Client: The target is a bacterial glutathione S-transferase, and the binder is a 73-residue minibinder.
Target sequence: MSDLTLVIGNKAYSSWSLRPWLALKQAGLPFREILVPLRQPDTKERVLAHSPSGKVPCLLHGNRTIWDSLAICEYVAELDPAAGLWPDDAHARAVARSVSAEMHAGFAGLRGNMPMDLKADHPGEGRTPESEADIARVIALWTETRRRFGQNGPFLFGRFTIADAMFAPVVTRFTTYDVTVDETVRAYMDTVLALPAMRDWIAAAKAEEWVIAP
Starting binder sequence: GRDYSRYRFWYVNLQDPDGKDVALGARFASLDAARAAARAVFDSVDDDELTAYVFPGDDDGTEPPVEEIRLRR

The predicted pose of the binder on its target:
């Protein structure tokens, strides 16, 4: 537990890094961060020193190396089952994994047109037929998931799970790009943004200098 | 070469000869816009020499630069 290290990119921009970082924080697991500045001439070399995929995030645990944001989240859930990072109910848990995998693998229109940026506001930007379709799918997915499984709390499956960690970067994209949402979706987004760990990430992101390397 | 047709955005970082970041470019919608921005930033600073590194807008941010532009007065 005490020897966990998460290798991440710049907090303002790295949606992939936020996902397991948030899962670790919500589990209450202590860990060290190694920040590798993205989009530098030596970024790939520095990432490859830790991560076999050449990408962030990467979790170091003793002599184990776990890469890929969703794989790291699964590892953390297994490491600390009492944290309840997946739903207890088998059906809810199957759906939680499905929506997490959909977010992990999909939404190229949203990702490409509305990249995560915690240092700016981009109202009205990034709207294409592809990103609009992805926005509509996310809204439908959040609404239906909360209707079916979220009745007992403010998160997708009631309490915080990896599904919320996987979608937390999308909450920030909807905020940065000023995506129009109804009151129910706004309440969900506000719940995620109000997490103390999310406030900490966003504050740290805003304090990063773009010309910084760490 | 690498296939750049899949990227929507481009980024630029300018460094002095010691490797210190001097300026970072915002997202650019084309490679030509990123190149022009690198020149414009160089023209706006006092440094006699900078290197501009132009990066593709990959989702991970770990791709190596696609161009290295030496800027000198």
């Amino acid at each position: 537990m005490s020897d966990l290290t998460l290798v991440i990119g710049n907090k303002a921009y790295s949606s992939w890094s936020l996902r397991p970082w948030l899962a670790l924080k919500q589990a209450g697991l202590p860990f060290r961060e190694i920040l590798v500045p993205l989009r530098q001439p030596d970024t790939k070399e520095r990432v490859l020193a830790h991560s076999p995929s050449g990408k962030v995030p990467c979790l170091l645990h003793g002599n184990r190396t776990i890469w890929d944001s969703l794989a790291i989240c699964e590892y953390v859930a297994e490491l600390d089952p009492a944290a309840g990072l997946w739903p207890d109910d088998a059906h809810a848990r199957a759906v939680a994994r499905s929506v997490s995998a959909e977010m992990h693998a999909g939404f190229a229109g949203l990702r490409g047109n509305m990249p995560m940026d915690l240092k700016a506001d981009h109202p009205g930007e990034g709207r294409t037929p592809e990103s609009e379709a992805d926005i509509a799918r996310v809204i439908a997915l959040w609404t239906e998931t909360r209707r079916r499984f979220g009745q007992n709390g403010p998160f997708l499956f009631g309490r915080f799970t990896i599904a919320d960690a996987m979608f937390a970067p999308v909450v920030t994209r909807f905020t940065t790009y000023d995506v129009t949402v109804d009151e129910t979706v706004r309440a969900y987004m506000d719940t995620v943004l109000a997490l103390p760990a999310m406030r900490d990430w966003i504050a740290a992101a805003k304090a990063e200098e773009w010309v910084i390397a760490p | 070469g690498r296939d750049y047709s899949r990227y929507r955005f481009w980024y630029v970082n300018l460094q002095d000869p010691d490797g210190k970041d001097v300026a970072l470019g915002a997202r650019f919608a084309s490679l030509d816009a990123a190149r022009a921005a690198a020149r414009a930033v160089f023209d706006s600073v006092d440094d006699d020499e900078l290197t501009a590194y132009v990066f593709p807008g990959d989702d991970d941010g770990t791709e190596p630069p696609v161009e290295e532009i030496r800027l000198r007065r």

Consultant: Nobody has measured binding here; the structures and the effects of every change are computed by a prediction model.

Client: Is glycine 57 to aspartate, together with aspartate 60 to tyrosine, tolerated without loss of affinity?

Consultant: Yes, and predicted affinity even improves, so both mutations enter the running best. They sit in the loop after the binder's third strand. Asp60 hydrogen-bonds to target Trp16 and forms a salt bridge with target Lys55; Tyr60 gives up both but lies against the same two residues. Position 57 makes only slight contact with target Arg39 before and after. Elsewhere, binder Glu63 gains a salt bridge with target Lys44. An aromatic ring probably suits Trp16 well, though the two mutations are not separated.

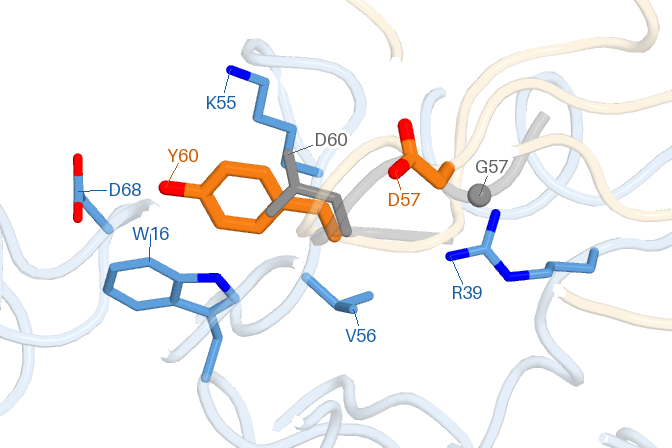
Close-up of glycine 57 to aspartate and aspartate 60 to tyrosine, with old side chains gray, new ones orange and target residues, including Trp16, Arg39 and Lys55, blue. These views use one predicted model apiece and draw its polar contacts as dashes; the text goes by what most predictions agree on, which may be fewer bonds.

Client: Indicate whether glutamine 15 to asparagine plus threonine 62 to methionine raises, lowers, or preserves binding to the target.

Consultant: Lowers it, by a large margin in the predictions, so the running best is unchanged. Gln15, on the first strand, hydrogen-bonds to target Gln40 and touches Pro41. Thr62, in the loop after strand three, sits against target Thr43, and its side chain hydrogen-bonds to the backbone of Gly54. With both mutations the model finds no placement it trusts, so there are no new contacts to read. Methionine cannot hydrogen-bond as threonine does, which may contribute, but the pair leaves the blame unassigned.

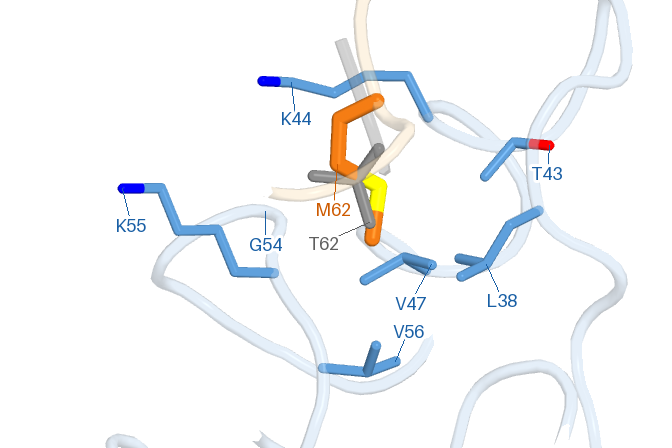
Close-up of threonine 62 to methionine, with target residues including Thr43, Gly54 and Lys55.

Client: How does the variant with tyrosine 11 to arginine and aspartate 58 to tyrosine stack up against the running best on binding?

Consultant: Far behind it, by prediction, and neither mutation is kept. Tyr11, on strand one, lies against target Arg39 and Ile212. Asp58, in the loop after strand three, holds target Arg39 twice, through a backbone hydrogen bond and a salt bridge. The variant's interface cannot be modelled with confidence. A plausible reason is charge: the pair adds a positive residue and removes a negative one close to a positive target residue. Which change matters more is unknown.

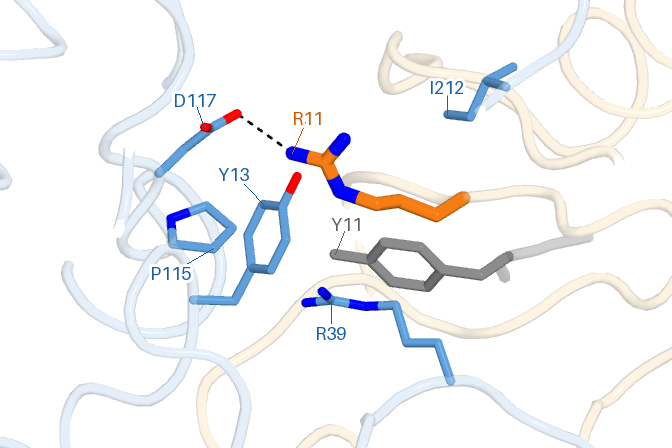
Close-up of tyrosine 11 to arginine, with target residues including Arg39, Pro115 and Ile212.

Client: What happens to binding of the target when the binder carries phenylalanine 55 to tyrosine and glutamate 63 to asparagine?

Consultant: Binding probably deteriorates, and the predicted drop is large; the running best stands. Phe55, on strand three, covers target Arg39, Gln40 and Pro41. Tyr55 stays on the first two and adds hydrogen bonds to their backbones, but leaves Pro41. In the following loop, Glu63 has a salt bridge with target Lys44, while Asn63 only grazes that lysine. Asparagine carries no charge to pair with lysine, a likely part of the loss, but this variant alone cannot divide the cost.

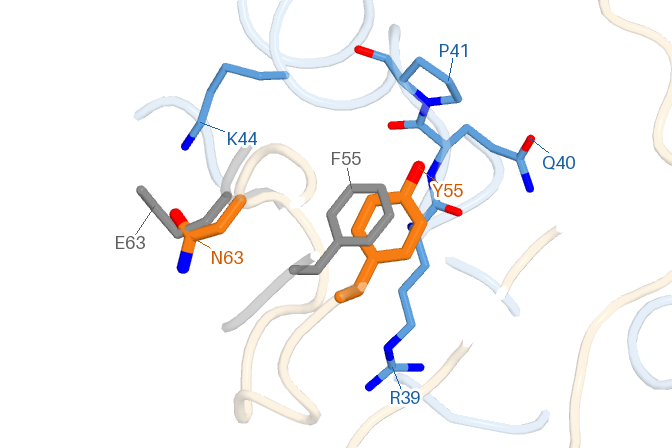
Close-up of phenylalanine 55 to tyrosine and glutamate 63 to asparagine, with target Arg39, Gln40, Pro41 and Lys44.

Client: I was wondering whether you might tell me if the glycine 61 to aspartate change makes this binder a weaker binder of the target.

Consultant: Yes, a weaker binder in the predictions, and the mutation is dropped. Gly61, in the loop after strand three, shares a backbone-to-backbone hydrogen bond with target Arg39. Asp61 swaps that for a salt bridge with the same arginine and contact with target Leu38. On charge alone this looks attractive, so the new salt bridge evidently does not make up for what goes. The backbone hydrogen bonds from Pro56 and Asp58 to Arg39 vanish too. Glycine, having no side chain, may simply fit more easily here.

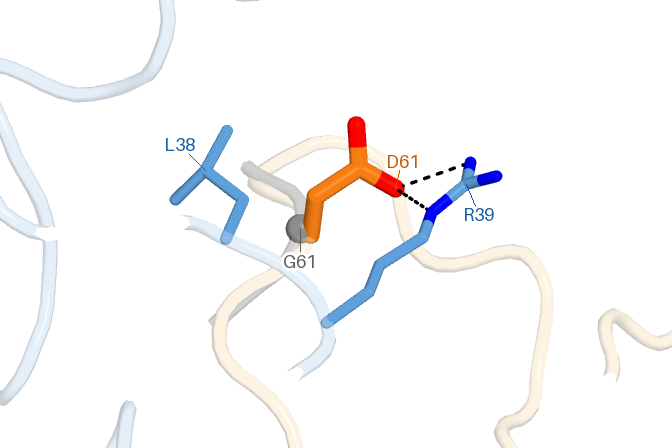
Close-up of glycine 61 to aspartate, with target Leu38 and Arg39.

Client: Is tyrosine 60 to phenylalanine tolerated without loss of affinity?

Consultant: Yes, tolerated, with predicted affinity about unchanged; the running best keeps Tyr60. Phe60 rests against target Trp16 and Lys55 just as the tyrosine does. The only difference between the two side chains is a hydroxyl, so the ring seems to do the work. Some contacts elsewhere disappear, including the Pro56 backbone hydrogen bond and the Asp58 salt bridge, both to target Arg39. Since the ranking holds, the loss of those contacts is weak evidence of harm when it appears in other variants.

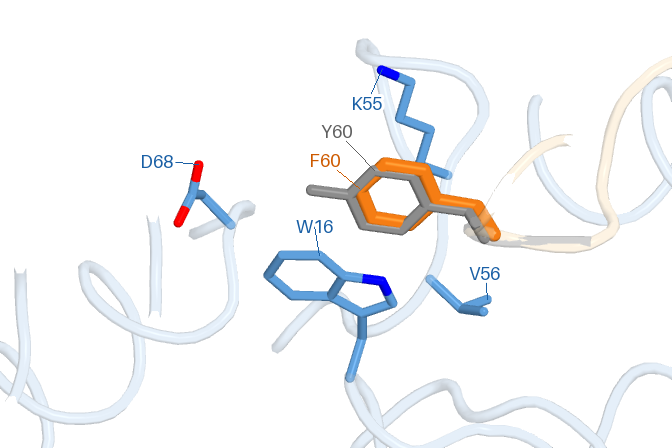
Close-up of tyrosine 60 to phenylalanine, with target residues including Trp16 and Lys55.

Client: Indicate whether glutamate 63 to serine raises, lowers, or preserves binding to the target.

Consultant: Lowers it, with a large predicted drop, and Glu63 stays. This mutation is made alone, so the result belongs to position 63. Glutamate forms a salt bridge with target Lys44; serine, short and uncharged, has no lasting contact with the target. Arg27 gains a salt bridge with target Glu125, which does not rescue the variant. The likeliest reading is that a negative charge facing Lys44 matters in this background, which also makes asparagine 63 a probable contributor to the earlier paired loss.

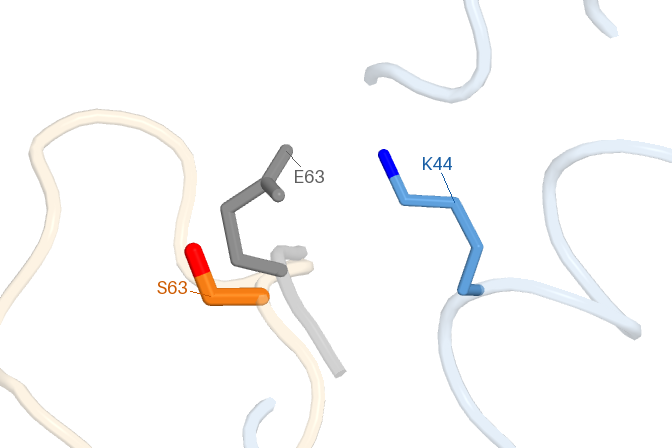
Close-up of glutamate 63 to serine, with target Lys44.

Client: How does the tyrosine 53 to arginine variant stack up against the running best on binding?

Consultant: Behind it, by prediction, and the running best does not change. Tyr53 lies on strand three against target Pro41. Arg53 still touches that proline, but neighbouring Phe55 loses its own contact there. Backbone hydrogen bonds from Pro56 and Asp58 to target Arg39 also go. A flat aromatic ring probably suits a proline surface better than a charged, flexible chain does.

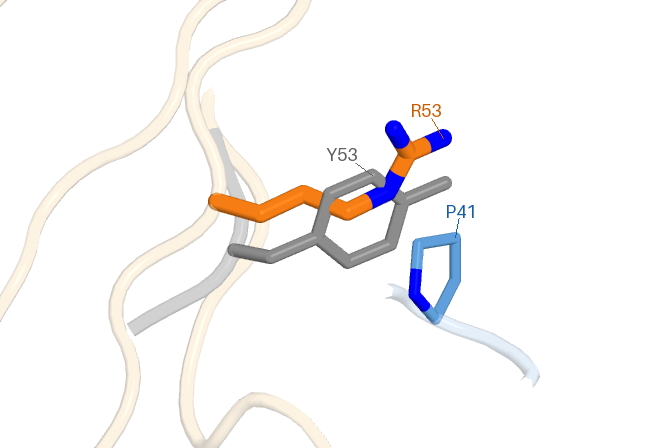
Close-up of tyrosine 53 to arginine, with target Pro41.

Client: What happens to binding of the target when the binder carries arginine 27 to histidine?

Consultant: Binding probably stays level, and the running best keeps Arg27. On strand two, the arginine side chain hydrogen-bonds to the backbone of target Gly112 and sits against Asn113. His27 does a similar job one residue along, bonding to the backbone of Asn113 and touching Asn113 and Pro115. Both side chains are polar and can hydrogen-bond, which may be why the exchange is neutral. It is neutral even though Asp58 loses both its links to target Arg39.

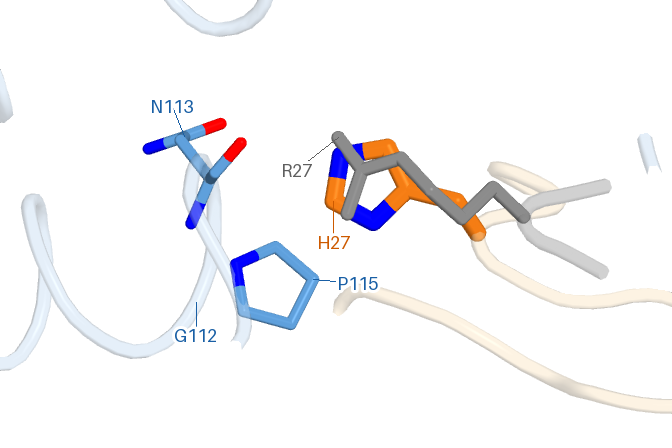
Close-up of arginine 27 to histidine, with target Gly112, Asn113 and Pro115.

Client: I was wondering whether you might tell me if phenylalanine 9 to leucine with threonine 62 to histidine makes this binder a weaker binder of the target.

Consultant: Yes, a much weaker binder by prediction, and neither mutation is carried forward. Phe9, in the loop before strand one, has slight contact with target Gly112 and Asn113; Leu9 moves to Pro115. Thr62 gives up Thr43 and the backbone of Gly54, and His62 instead meets Lys55 and Val56, with a hydrogen bond to the backbone of Val56. New salt bridges appear from binder Arg8 to target Glu130 and from Arg27 to Asp117, so the contacts do not fully explain so large a drop. Histidine is bulkier than threonine, which may disturb the fit, but the two changes are not separated.

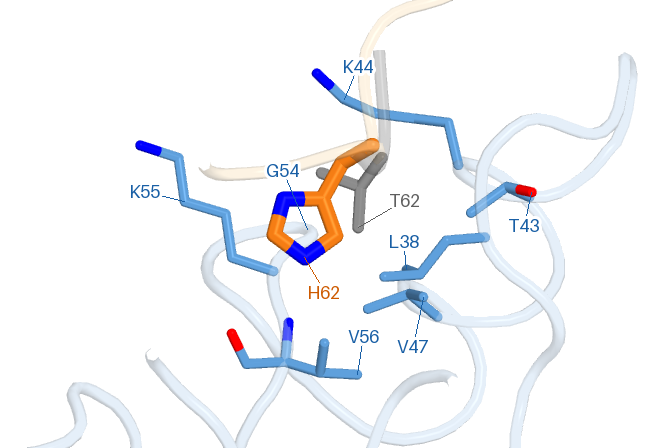
Close-up of threonine 62 to histidine, with target residues including Thr43, Gly54, Lys55 and Val56.

Client: Is arginine 27 to leucine, together with phenylalanine 55 to tyrosine, tolerated without loss of affinity?

Consultant: No, predicted affinity falls sharply, and the running best stays put. Arg27 bonds to the backbone of target Gly112 and touches Asn113, while Phe55 covers Arg39, Gln40 and Pro41. The model cannot settle on a reliable interface for the variant, so replacement contacts are unknown. Leucine cannot hydrogen-bond through its side chain as arginine and histidine can, a possible reason. Tyrosine 55 is again part of a losing pair, and again not isolated.

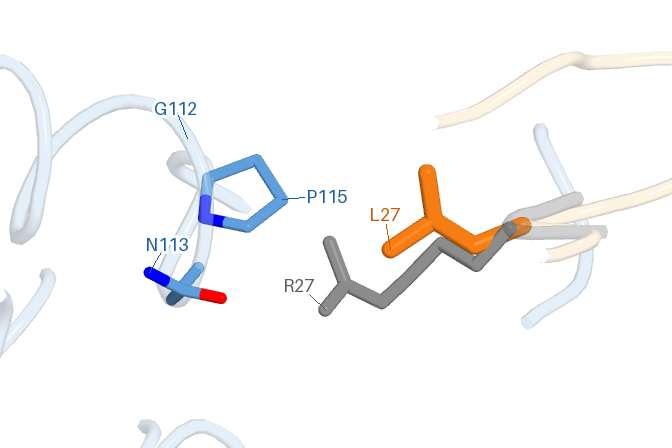
Close-up of arginine 27 to leucine, with the variant laid onto the earlier design's pose and target Gly112, Asn113 and Pro115 drawn.

Client: Indicate whether glycine 25 to arginine raises, lowers, or preserves binding to the target.

Consultant: Raises it, according to the predictions, and Arg25 joins the running best. Position 25 is on strand two, facing the target's loop around Ala213. Glycine makes only slight contact with that alanine; arginine lies properly against it. No other contact change is seen, and the mutation stands alone, so the gain belongs to it. The long side chain probably covers target surface that glycine leaves open.

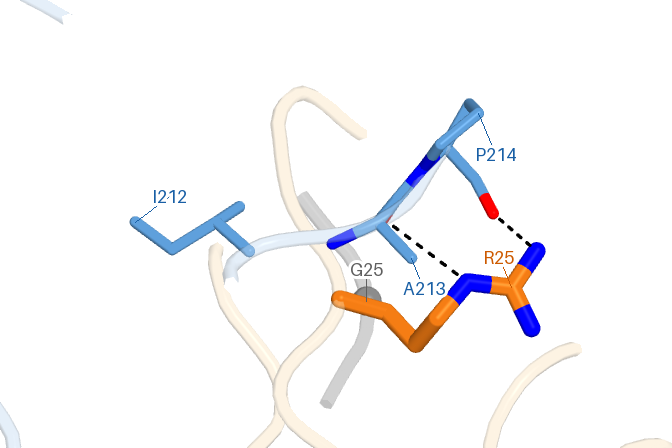
Close-up of glycine 25 to arginine, with target Ile212, Ala213 and Pro214.

Client: How does the variant with arginine 27 to valine and tyrosine 60 to aspartate stack up against the running best on binding?

Consultant: Far behind it in the predictions, so both mutations are discarded. Arg27 hydrogen-bonds to the backbone of target Gly112 and touches Pro115; Val27 keeps no lasting contact. Asp60, the starting residue restored, regains its salt bridge with Lys55 but loses Trp16. Valine is short and nonpolar, so it cannot replace arginine's hydrogen bond, a likely part of the cost. How much comes from position 60 is unresolved.

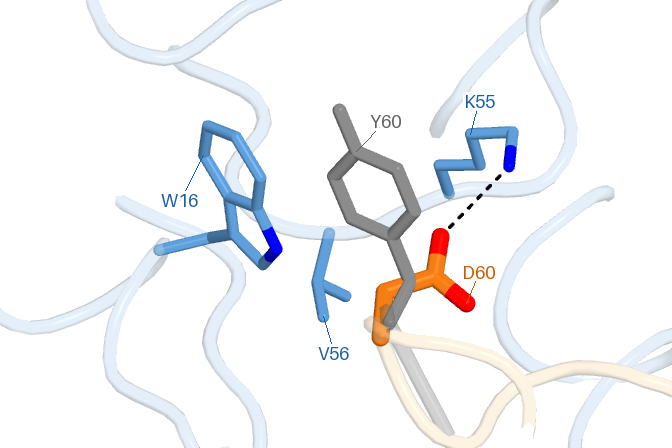
Close-up of tyrosine 60 to aspartate, with target Trp16, Lys55 and Val56.

Client: What happens to binding of the target when the binder carries aspartate 21 to tyrosine and aspartate 58 to glutamate?

Consultant: Binding probably deteriorates, and the running best is kept. Asp21, in the loop before strand two, hydrogen-bonds to target Gln40; Tyr21 keeps that bond and adds contact with the same residue. Asp58 holds target Arg39 by a backbone hydrogen bond and a salt bridge, and Glu58 holds nothing steadily. Glutamate has the same charge but is longer, so size may be the problem at 58. That is suggestive only, since the mutations come together and Tyr11 and Gln15 lose contacts too.

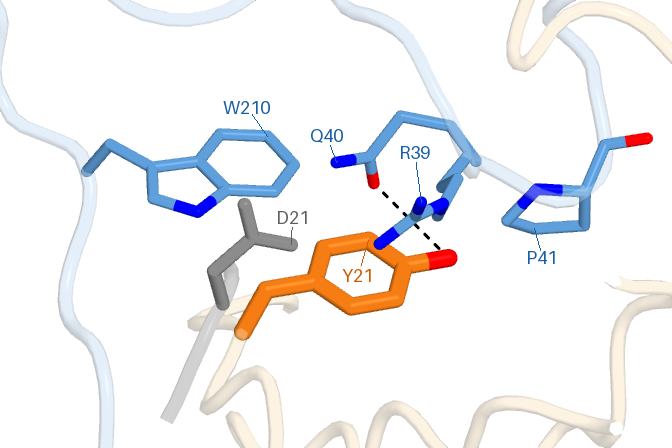
Close-up of aspartate 21 to tyrosine, with target residues including Arg39, Gln40 and Pro41.

Client: I was wondering whether you might tell me if alanine 26 to serine with proline 64 to glutamate makes this binder a weaker binder of the target.

Consultant: Not weaker; stronger, in fact, by prediction, and both mutations enter the running best. On strand two, Ala26 has slight contact with target Ile212 and Ala213, while Ser26 forms a backbone-to-backbone hydrogen bond with Ala213. That bond does not involve the serine hydroxyl. In the loop after strand three, Pro64 only brushes target Lys44, and Glu64 lies firmly against it. Opposite charges may help there. Asp57 also gains a salt bridge with target Arg39. The share due to each mutation is unknown.

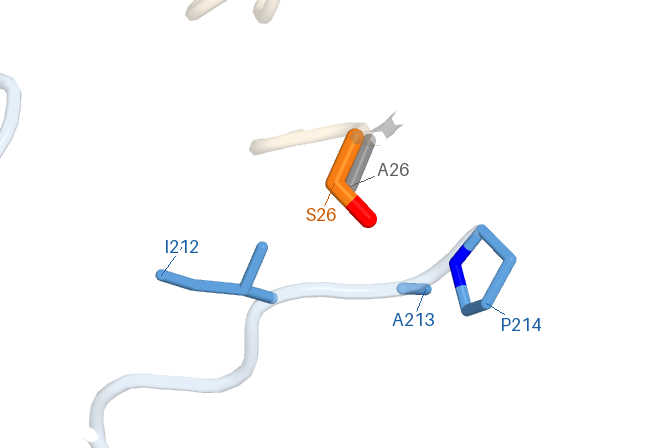
Close-up of alanine 26 to serine, with target Ile212, Ala213 and Pro214.

Client: Is arginine 8 to alanine, together with the binder's own arginine 39 to leucine, tolerated without loss of affinity?

Consultant: Yes, and predicted affinity even improves, so both mutations are carried forward. Arg8, in the loop before strand one, hydrogen-bonds to target Asn113, and Ala8 touches nothing steadily. Binder position 39, on the first helix, has no lasting target contact with either residue. Nearby, Phe9 now sits against target Gly112 and Asn113, and Arg27 gains a salt bridge with Glu125. Removing the large Arg8 side chain may leave room for Phe9. Other contacts are lost, including the Ser26 backbone bond, so the contacts explain the gain only partly.

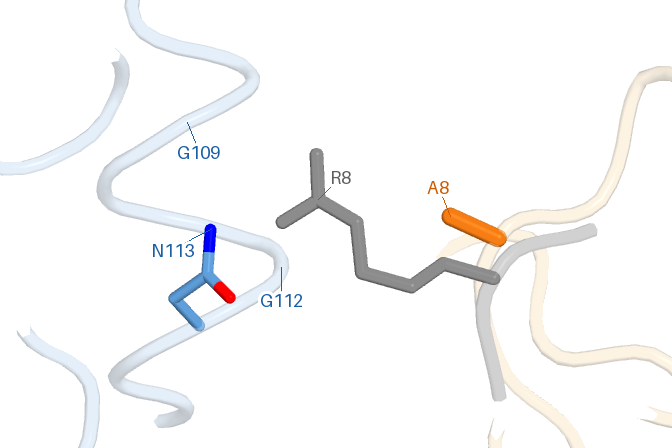
Close-up of arginine 8 to alanine, with target Gly109, Gly112 and Asn113.

Client: Which design is best overall, then?

Consultant: This last variant, predicted to be far better than the start. It carries alanine 8, arginine 25, serine 26, leucine 39, aspartate 57, tyrosine 60 and glutamate 64.
Final binder sequence: GRDYSRYAFWYVNLQDPDGKDVALRSRFASLDAARAAALAVFDSVDDDELTAYVFPDDDYGTEEPVEEIRLRR

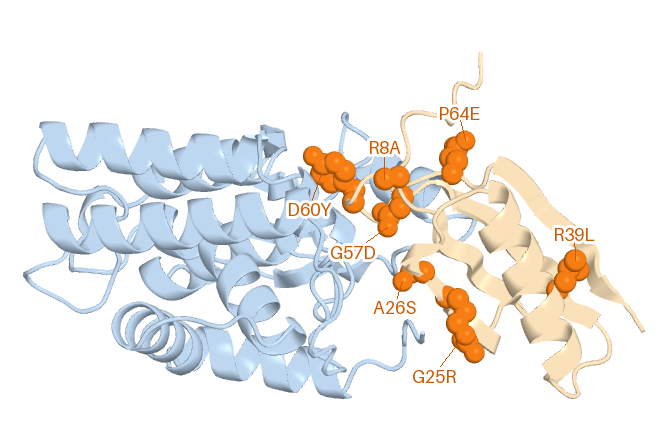
The whole final complex, with the target pale blue, the binder pale orange and the side chains that differ from the start shown as orange spheres.

Client: What does this target want from a binder?

Consultant: The predictions favor an aromatic ring at position 60, against target Trp16 and Lys55; tyrosine and phenylalanine rank alike. They favor tyrosine over arginine at 53, beside Pro41. Phenylalanine 55 covers Gln40 and Pro41, and tyrosine there appears only in losing pairs.

Around target Lys44, favor negative charge. Losing Glu63 alone is costly, and Glu64 arrives with a gain, though alongside serine 26. At 27, choose a side chain that can hydrogen-bond: arginine and histidine are equivalent, while leucine and valine occur only in steep paired losses. At 25, a long arginine beats glycine by reaching Ala213.

Keep glycine at 61, where aspartate costs binding despite a new salt bridge. Be cautious with Gln15, Thr62, Tyr11 and Asp58: every change tried there falls in a losing pair, so each position's own importance is likely but unproven. Asp59, which meets Trp16 and Arg111 in the final model, is never varied.

Avoid extra positive charge near target Arg39, and do not judge a mutation by its new contacts alone. Several variants gain hydrogen bonds or salt bridges and still rank lower.